# Fitting an antibody Fv to a DUF7344 surface

This site asks a binder to meet acidic, basic and hydrophobic side chains at close quarters. Covering a charged group strips away its water, a cost that a well-placed partner can repay, while a hydrophobic patch needs a matching shape. The target is a DUF7344 domain-containing protein from Halobacteria, possibly a single domain of it, and the binder is an antibody Fv. All structures and binding outcomes here are computed predictions, not measurements.

Target sequence: MLTLQYLALFEPGTTIEVRHLARVIRGVETGSPPRNVGTADYESAYNGLIQTHLPKIDQRGLIQYDERRKTVTVEESIERYIVLTTLVQFVLSTGRVV

Starting binder: VH: QVQLVQSGAEVKKPGSSVKVSCKASGYTFTSRYIHWVRQAPGQGLEWMGWIKPSSGNTQYNEKFKGRVTITADKSTSTAYMELSSLRSEDTAVYYCARLDFVSSYWGQGTTVTVSS VL: DIQMTQSPSSLSASVGDRVTITCKASQNILIDLAWYQQKPGKAPKSLISSASILQSGVPSRFSGSGSGTDFTLTISSLQPEDFATYFCQQDFSYPWTFGQGTKVEIK

Backbone model:
Amino acid sequence: MLTLQYLALFEPGTTIEVRHLARVIRGVETGSPPRNVGTADYESAYNGLIQTHLPKIDQRGLIQYDERRKTVTVEESIERYIVLTTLVQFVLSTGRVV
Amino acid sequence: QVQLVQSGAEVKKPGSSVKVSCKASGYTFTSRYIHWVRQAPGQGLEWMGWIKPSSGNTQYNEKFKGRVTITADKSTSTAYMELSSLRSEDTAVYYCARLDFVSSYWGQGTTVTVSS
Amino acid sequence: DIQMTQSPSSLSASVGDRVTITCKASQNILIDLAWYQQKPGKAPKSLISSASILQSGVPSRFSGSGSGTDFTLTISSLQPEDFATYFCQQDFSYPWTFGQGTKVEIK
């Protein structure tokens, strides 16, 4: 979910490198700026993205995941997905609203 | 405008193979996964696998692994599903589908009948 | 494999009725649950994705809810065109699996 929340900040058609995404996600999780994320934390986030998270949201047409280049392109539907799921699922269930 | 048009019905003998085509139009073929789902007469739906046309990557239902091959031809915007070593229980309607988050598109179905 | 069990297997209802169909997963699938409608001789039609997200062109009388193992499809006011078989499907883990279906018939 954090992955989709971050990607939704970009206009549809924007391409983001997976390594950048991994640093941002881990930085948020650890409370560190992306540039300060350690190697082990980065590799853990990177592997979770390429093995699990990105393939799942790619299958739903929320992104275009380029496995060879390790890039993600944001799709138009991502904003609708985030609005519908974040308002109902994550805002109410976690009490943590960004 | 998005359409998935499948090849025609087939009658096959046990032990043979069938290859069903699914021609896509109205969108960039490589931008979305194609799924294959079948339905035996009077039965529910059964997911067979998917292909990502841009890379050729596939995922198969383990039940069919070894007998099913899903491919895509980017030059013709066509996906294929081939099922080998056919048995009578493979008699079904075979569908291709694009299953996006907020929209879905299904082929018309291809009836495959396996009989002696 | 994750088993998807629908209840009821069939039901009879009148136009205007509120109809509720349930789907139970054999393990936690978070919200990775879709609903489909199928009429005889036709391809399935996707209604709901991610437990509650209405597909494009689907009437607002359809709604989905639930998370974890227990999911519900609701038709708030049944219309003549809603008499069909409904399937749930999980896309949490491979192989993706469907429920056995719920047939909604005219009373």
């Amino acid at each position: 979910m954090l992955t989709l929340q971050y990607l939704a900040l970009f206009e549809p058609g924007t391409t983001i490198e997976v390594r950048h995404l991994a640093r941002v996600i881990r930085g948020v999780e650890t409370g560190s700026p992306p540039r300060n994320v350690g190697t082990a934390d980065y590799e853990s986030a990177y592997n979770g993205l390429i093995q699990t998270h990105l393939p799942k949201i790619d299958q739903r047409g929320l992104i275009q995941y380029d496995e060879r280049r390790k890039t993600v392109t944001v799709e138009e539907s991502i904003e609708r997905y985030i609005v519908l799921t974040t308002l109902v699922q994550f805002v109410l269930s976690t009490g943590r609203v960004v | 405008q998005v359409q998935l048009v499948q090849s025609g019905a087939e009658v096959k003998k046990p032990g043979s193979s069938v290859k069903v085509s699914c021609k896509a139009s109205g969108y960039t073929f490589t931008s979305r996964y194609i799924h294959w789902v079948r339905q035996a007469p009077g039965q529910g739906l059964e997911w067979m696998g998917w292909i990502k046309p841009s890379s050729g990557n596939t995922q198969y239902n383990e039940k069919f692994k070894g007998r099913v091959t899903i491919t895509a031809d980017k030059s013709t915007s066509t996906a294929y599903m081939e099922l080998s070593s056919l048995r009578s229980e493979d008699t079904a309607v075979y569908y291709c589908a694009r299953l996006d988050f907020v929209s879905s598109y299904w082929g018309q179905g291809t009836t495959v009948t396996v009989s002696s | 494999d994750i088993q998807m069990t629908q209840s009821p297997s069939s039901l009879s209802a009148s136009v205007g009725d509120r109809v509720t169909i349930t789907c139970k997963a054999s393990q936690n699938i978070l919200i990775d649950l879709a609903w489909y409608q199928q009429k005889p001789g036709k391809a399935p039609k996707s209604l709901i994705s991610s437990a509650s997200i209405l597909q494009s062109g689907v009437p607002s009388r359809f709604s989905g809810s639930g998370s974890g193992t227990d999911f519900t499809l609701t038709i708030s006011s049944l219309q003549p065109e809603d008499f069909a078989t409904y399937f749930c499907q999980q896309d949490f883990s491979y192989p993706w699996t469907f429920g056995q279906g719920t047939k909604v018939e005219i009373k």

Binder residues carry the prefix VH or VL, and unprefixed residues belong to the target. Numbering runs sequentially along each chain, not by an antibody scheme. Each design is made from, and compared with, the incumbent, the best binder so far.

## The heavy-chain loops and CDR-L2

If we introduce VL p.Ser52Ala, we see tighter predicted binding. Neither serine nor alanine makes a lasting contact from this CDR-L2 position, and elsewhere VL Tyr94 loses its hydrogen bond to Gln59. The contacts do not explain the gain, but this design becomes the incumbent.

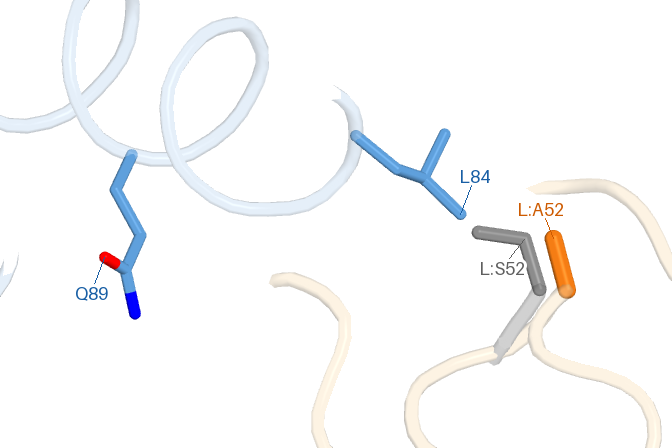
VL p.Ser52Ala near Leu84 and Gln89, with the old side chain gray, the new one orange and target residues blue. Only one of the repeated predictions is pictured each time, with dashes for its possible hydrogen bonds; a bond that most other predictions lack is treated as absent in the text.

It seems that VH p.Phe101Asn + VL p.Ile53Lys is of little consequence for predicted binding, so the incumbent stays. In CDR-H3, VH Asn101 gives up the ring's packing against Leu62 and Tyr81 but still hydrogen-bonds to the Arg60 backbone. In CDR-L2, VL Lys53 loses isoleucine's contact with Leu84. The binder shifts, and new contacts with Pro55, Gln59 and Glu67 may offset the losses.

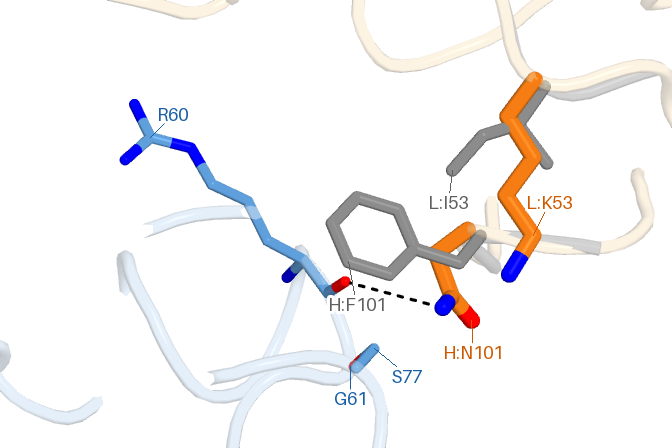
VH p.Phe101Asn + VL p.Ile53Lys with Arg60, Gly61 and Ser77, the old binder superimposed on the new pose.

With VH p.Arg32Gln + VL p.Ser50Thr installed, the binder is predicted to be inferior. VH Arg32, in CDR-H1, rests against Gly61 and forms a salt bridge with Glu75, and glutamine does neither. VL Thr50, in CDR-L2, meets Tyr81, whereas serine only grazes Thr85. The cause could be an uncompensated loss of the arginine contacts or a poor fit of the branched threonine.

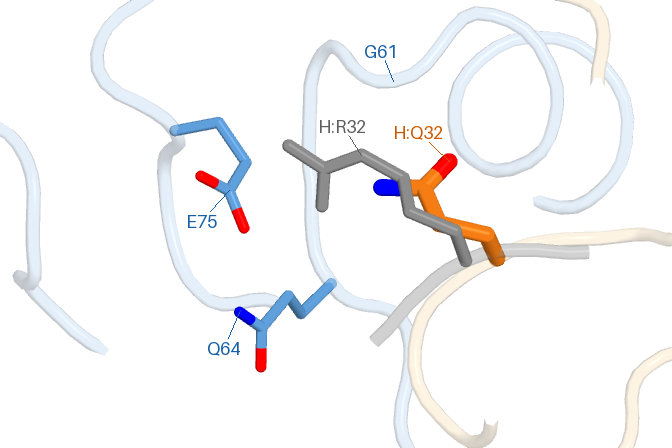
VH p.Arg32Gln with Gly61, Gln64 and Glu75.

The VH p.Tyr33Lys + VH p.Phe101Trp variant is predicted to bind far less tightly than the incumbent. VH Tyr33, in CDR-H1, normally hydrogen-bonds to Asp58 and lies against Asp58 and Gln59, while VH Phe101 fits against Leu62 and Tyr81. The variant cannot be placed reliably on the target, so there are no new contacts to read. Removing one ring and enlarging the other may each spoil the fit.

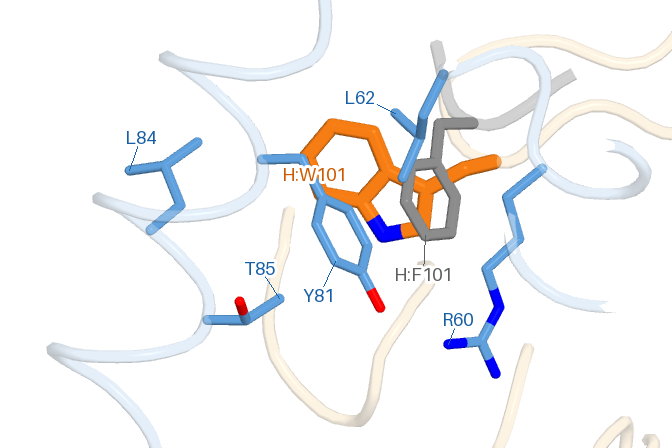
VH p.Phe101Trp with Arg60, Leu62, Tyr81, Leu84 and Thr85.

If we introduce VH p.Tyr33Gly + VL p.Leu54Pro, we see much looser modelled binding. Glycine keeps none of the tyrosine's contacts, and VH Lys52 loses its salt bridge to Glu67, although VH His35 and VH Leu99 pick up bonds to Gln59. VL position 54 has no stable contact before or after, but proline could distort CDR-L2, so the missing ring is only one suspect.

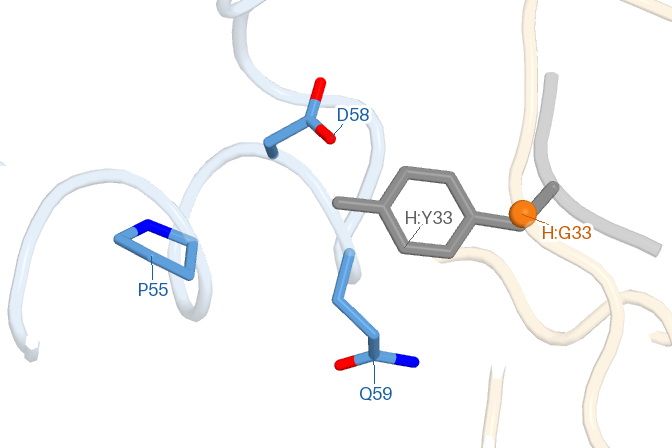
VH p.Tyr33Gly with Pro55, Asp58 and Gln59.

## The target's charged side chains

Placed in the incumbent, VH p.Arg32Ser + VH p.Val102Tyr seems to leave predicted binding about level, and it is not kept. Serine loses the contacts with Gly61 and Glu75. In CDR-H3, VH Tyr102 reaches both Arg80 and Leu84, where valine meets only Arg80. Either the added packing compensates, or VH Arg32 contributes less than its salt bridge suggests.

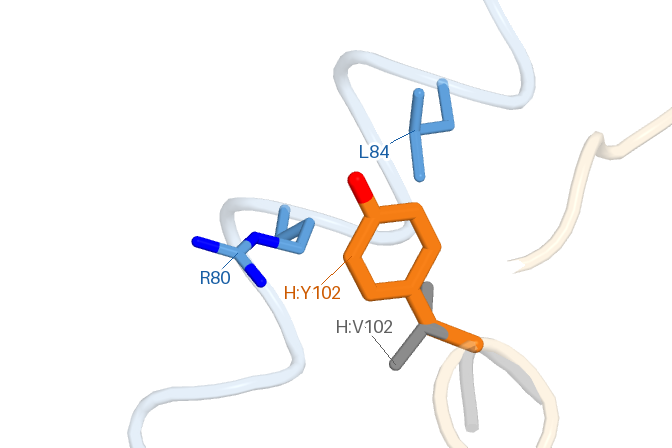
VH p.Val102Tyr with Arg80 and Leu84, the old binder superimposed on the new pose.

With VH p.Thr30Tyr + VL p.Asp91Ser installed, we can expect an inferior binder. VH Thr30, in CDR-H1, only brushes Gln64, and tyrosine finds no regular partner. VL Asp91, in CDR-L3, forms a salt bridge with Arg60, which serine exchanges for a faint touch on Lys56. Taking a countercharge away from that arginine is the likelier cause, though the two changes are not separated.

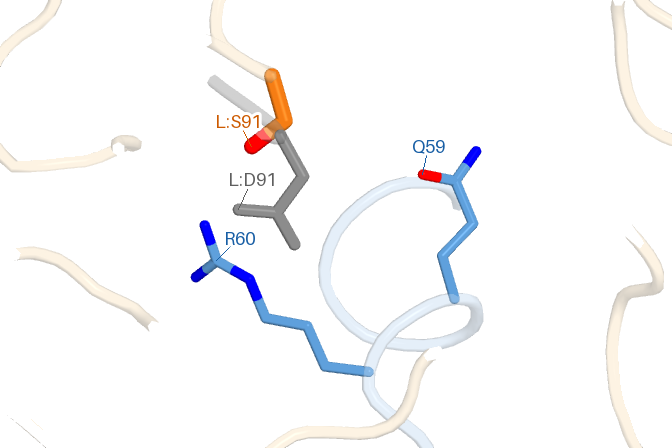
VL p.Asp91Ser with Gln59 and Arg60.

The VH p.Lys52Ser variant is computed to bind far less tightly than the incumbent. From CDR-H2, the lysine bridges Asp58 and Glu67 and donates a hydrogen bond to the Tyr65 backbone. With serine, no dependable binding arrangement emerges. This single change isolates the position: a short, neutral side chain presumably can neither reach the acidic cluster nor balance its charge.

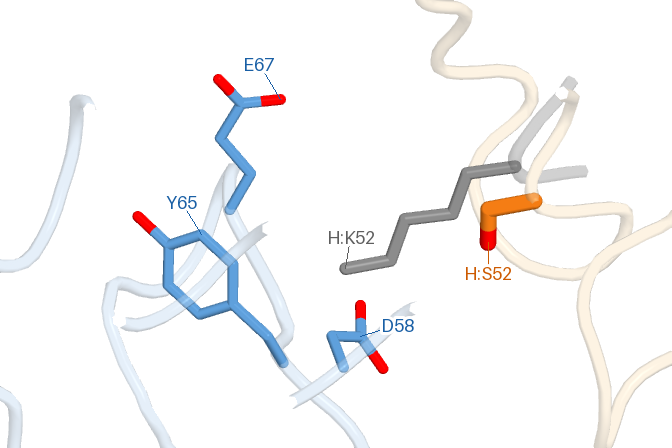
VH p.Lys52Ser with Asp58, Tyr65 and Glu67.

If we introduce VH p.Arg32Tyr + VH p.Val102Ala, predicted binding holds steady, and the incumbent stays. The Gly61 and Glu75 contacts disappear again, and alanine scarcely reaches Arg80. Meanwhile VH Phe101 gains contact with Ser77, and VL Ser50 hydrogen-bonds to Tyr81. Another level result without VH Arg32 suggests that its salt bridge is dispensable.

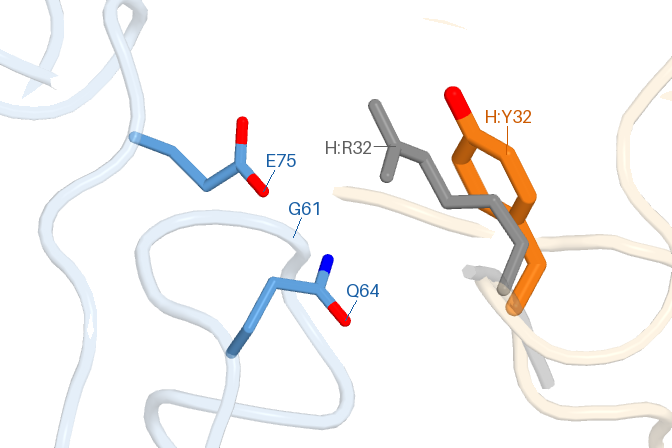
VH p.Arg32Tyr with Gly61, Gln64 and Glu75.

It seems that VH p.Val102Glu + VL p.Phe92Asp is favorable to predicted binding. VH Glu102 keeps the packing against Arg80 and adds a salt bridge to it. In CDR-L3, VL Asp92 retains a backbone hydrogen bond to Lys56 and now pairs with its charge too. Each acid complements a basic neighbor without sacrificing the old contact, so either or both may account for the gain. This design becomes the incumbent.

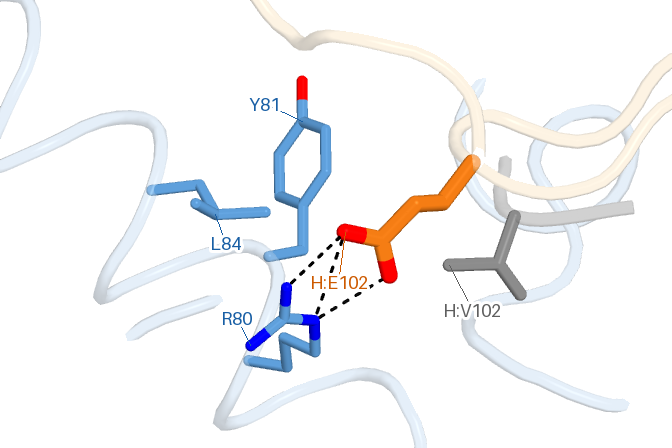
VH p.Val102Glu with Arg80, Tyr81 and Leu84.

## CDR-H3 and the edges of the site

With VH p.Leu99Arg + VH p.Phe101Gly installed, the binder is predicted to be far inferior. In CDR-H3, a leucine that only skims Gln59 becomes an arginine pressed against Arg60, bringing positive charges together. Glycine preserves the backbone hydrogen bond to Arg60 but loses the packing against Leu62, Ser77 and Tyr81. Repulsion, lost packing and a more flexible loop could all contribute.

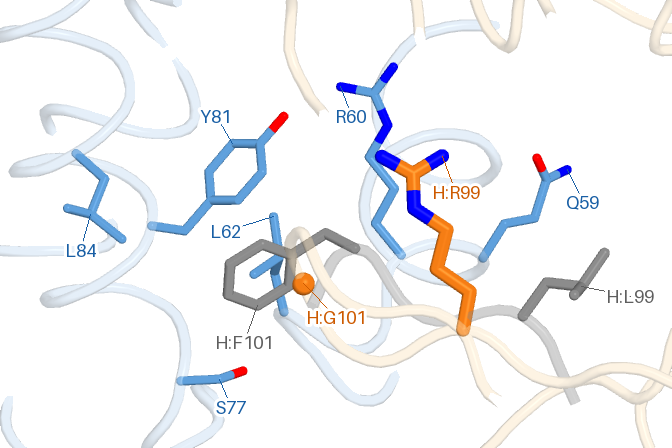
VH p.Leu99Arg + VH p.Phe101Gly with Gln59, Arg60, Leu62, Ser77, Tyr81 and Leu84.

The VH p.Phe101Leu + VH p.Glu102Asp variant is expected to bind less tightly than the incumbent. Leucine keeps the contacts with Arg60, Leu62 and Tyr81 but misses Ser77. Aspartate keeps the Arg80 salt bridge without the accompanying packing, and VL Ser50 loses its bond to Tyr81. Both changes preserve broad chemical character, which suggests that reach and shape also matter.

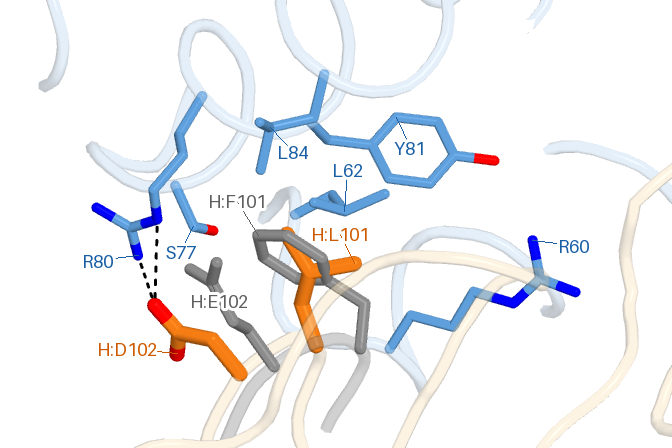
VH p.Phe101Leu + VH p.Glu102Asp with Arg60, Leu62, Ser77, Arg80, Tyr81 and Leu84.

If we introduce VH p.Asn57Tyr, we see steady computed binding, and the change is not kept. This CDR-H2 position trades a hydrogen bond to Glu67 for packing against the same residue, while VL Tyr94 loses the bond to Gln59 that it has regained in the incumbent. Either way of meeting Glu67 appears acceptable.

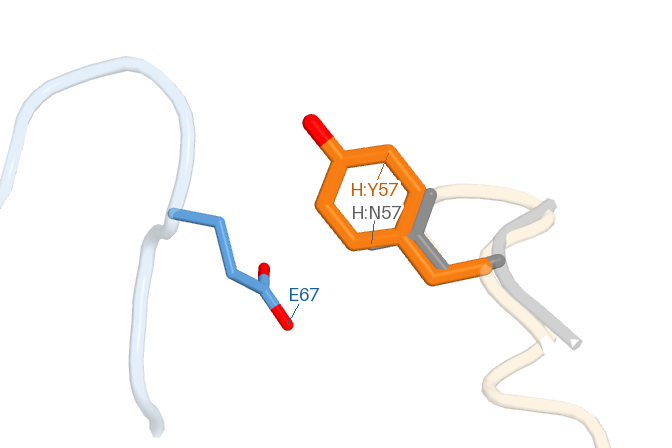
VH p.Asn57Tyr with Glu67.

Placed in the incumbent, VH p.Ser31Glu + VL p.Ile53Leu seems unfavorable to predicted binding. VH Glu31, in CDR-H1, retains the backbone hydrogen bond to Gln64, and VL Leu53 lies against Tyr81 and Leu84 as isoleucine does. The VL Tyr94 bond to Gln59 disappears, but the previous design tolerates that loss. The contacts leave this result unexplained.

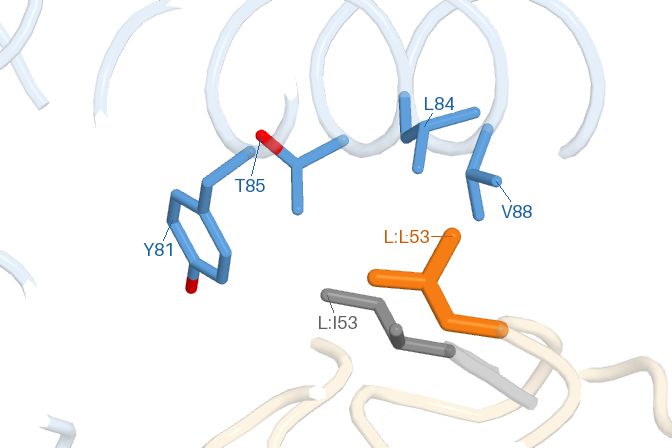
VL p.Ile53Leu with Tyr81, Leu84, Thr85 and Val88.

## The surroundings of Gln59

The VL p.Trp96Phe variant is predicted to bind about as tightly as the incumbent, which stays. From CDR-L3, either ring rests against Gln59, so the extra bulk of tryptophan appears unnecessary.

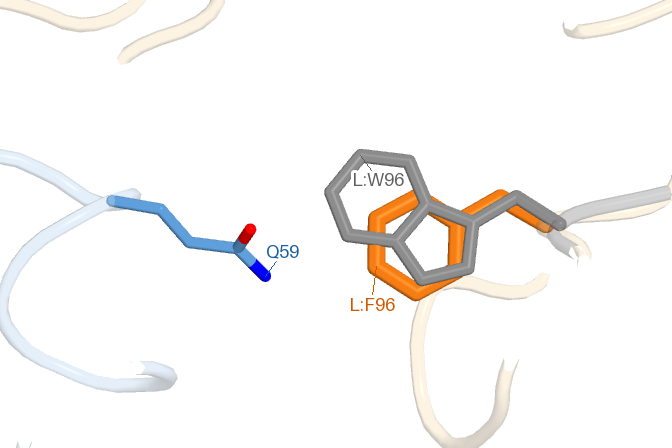
VL p.Trp96Phe with Gln59.

With VH p.Tyr33Ile + VL p.Trp96Arg installed, the modelled binder proves inferior. Isoleucine still touches Gln59 but loses both the packing and the hydrogen bond at Asp58. Arginine replaces ring packing against Gln59 with a hydrogen bond. Every design lacking VH Tyr33 has fared worse, which hints that its grip on Asp58 matters, although each carries a second change.

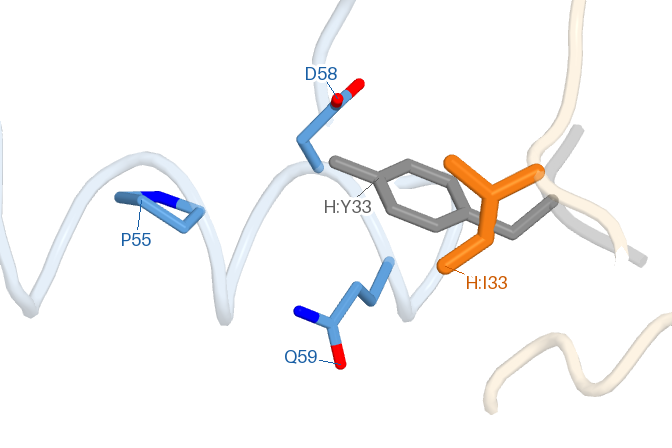
VH p.Tyr33Ile with Pro55, Asp58 and Gln59.

If we introduce VL p.Tyr94Phe + VL p.Trp96Phe, we see tighter predicted binding, and both changes are kept. Lacking the hydroxyl, VL Phe94 in CDR-L3 gives up the bond to Gln59 and just grazes Gln51, while VL Phe96 has no persistent contact. The binder shifts: VH His35 now hydrogen-bonds to Gln59, VH Trp50 meets Pro55, and VH Ser31 releases Gln64. Since VL p.Trp96Phe alone is neutral, the gain points to VL p.Tyr94Phe or to the combination, perhaps because the heavy chain can settle more favorably.

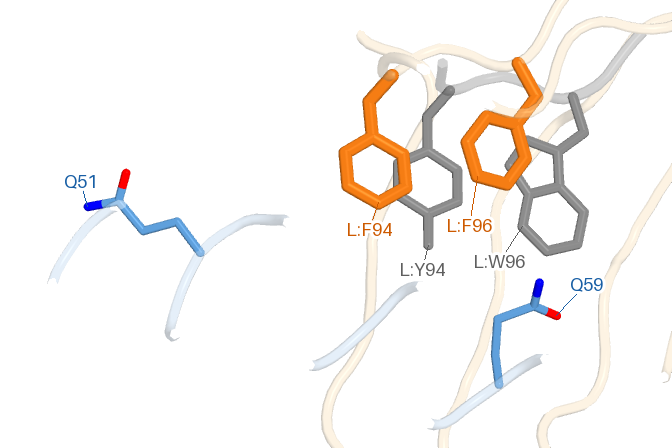
VL p.Tyr94Phe + VL p.Trp96Phe with Gln51 and Gln59.

## The interface as a whole

The best design overall carries VH p.Val102Glu + VL p.Ser52Ala + VL p.Phe92Asp + VL p.Tyr94Phe + VL p.Trp96Phe. It is predicted to bind far better than the starting Fv, with moderate confidence in the modelled interface.

Final binder: VH: QVQLVQSGAEVKKPGSSVKVSCKASGYTFTSRYIHWVRQAPGQGLEWMGWIKPSSGNTQYNEKFKGRVTITADKSTSTAYMELSSLRSEDTAVYYCARLDFESSYWGQGTTVTVSS VL: DIQMTQSPSSLSASVGDRVTITCKASQNILIDLAWYQQKPGKAPKSLISSAAILQSGVPSRFSGSGSGTDFTLTISSLQPEDFATYFCQQDDSFPFTFGQGTKVEIK

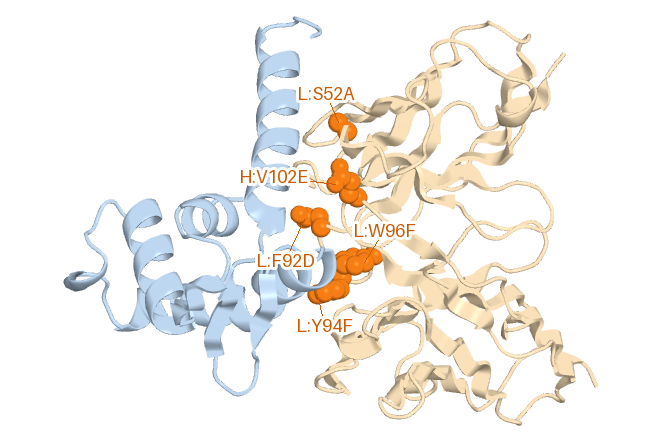
The whole final complex, with the target pale blue, the binder pale orange and side chains that differ from the start as orange spheres.

The predictions favor a binder that matches the target's charges patch by patch. The clearest requirement is a long, positive side chain, VH Lys52, between Asp58 and Glu67. The basic residues are best met by acids: VL Asp32, VL Asp91 and VL Asp92 around Lys56 and Arg60, and VH Glu102 at Arg80. Support for these comes from paired changes or, for VL Asp32, from contacts alone.

Among the charges, the predictions favor well-fitted rings: VH Tyr33 against Asp58 and Gln59, and VH Phe101 against Leu62, Ser77 and Tyr81, although asparagine is tolerated at VH position 101 in a shifted pose. VL Ile53 covers the patch around Leu84, and phenylalanines suit VL positions 94 and 96, with VH His35 supplying the hydrogen bond to Gln59. VH positions 32 and 57 appear more forgiving.

The predictions argue against replacing VH Lys52 or VH Tyr33, stripping VH position 101 to glycine, removing an acid from beside Arg60, or crowding that arginine with another positive charge.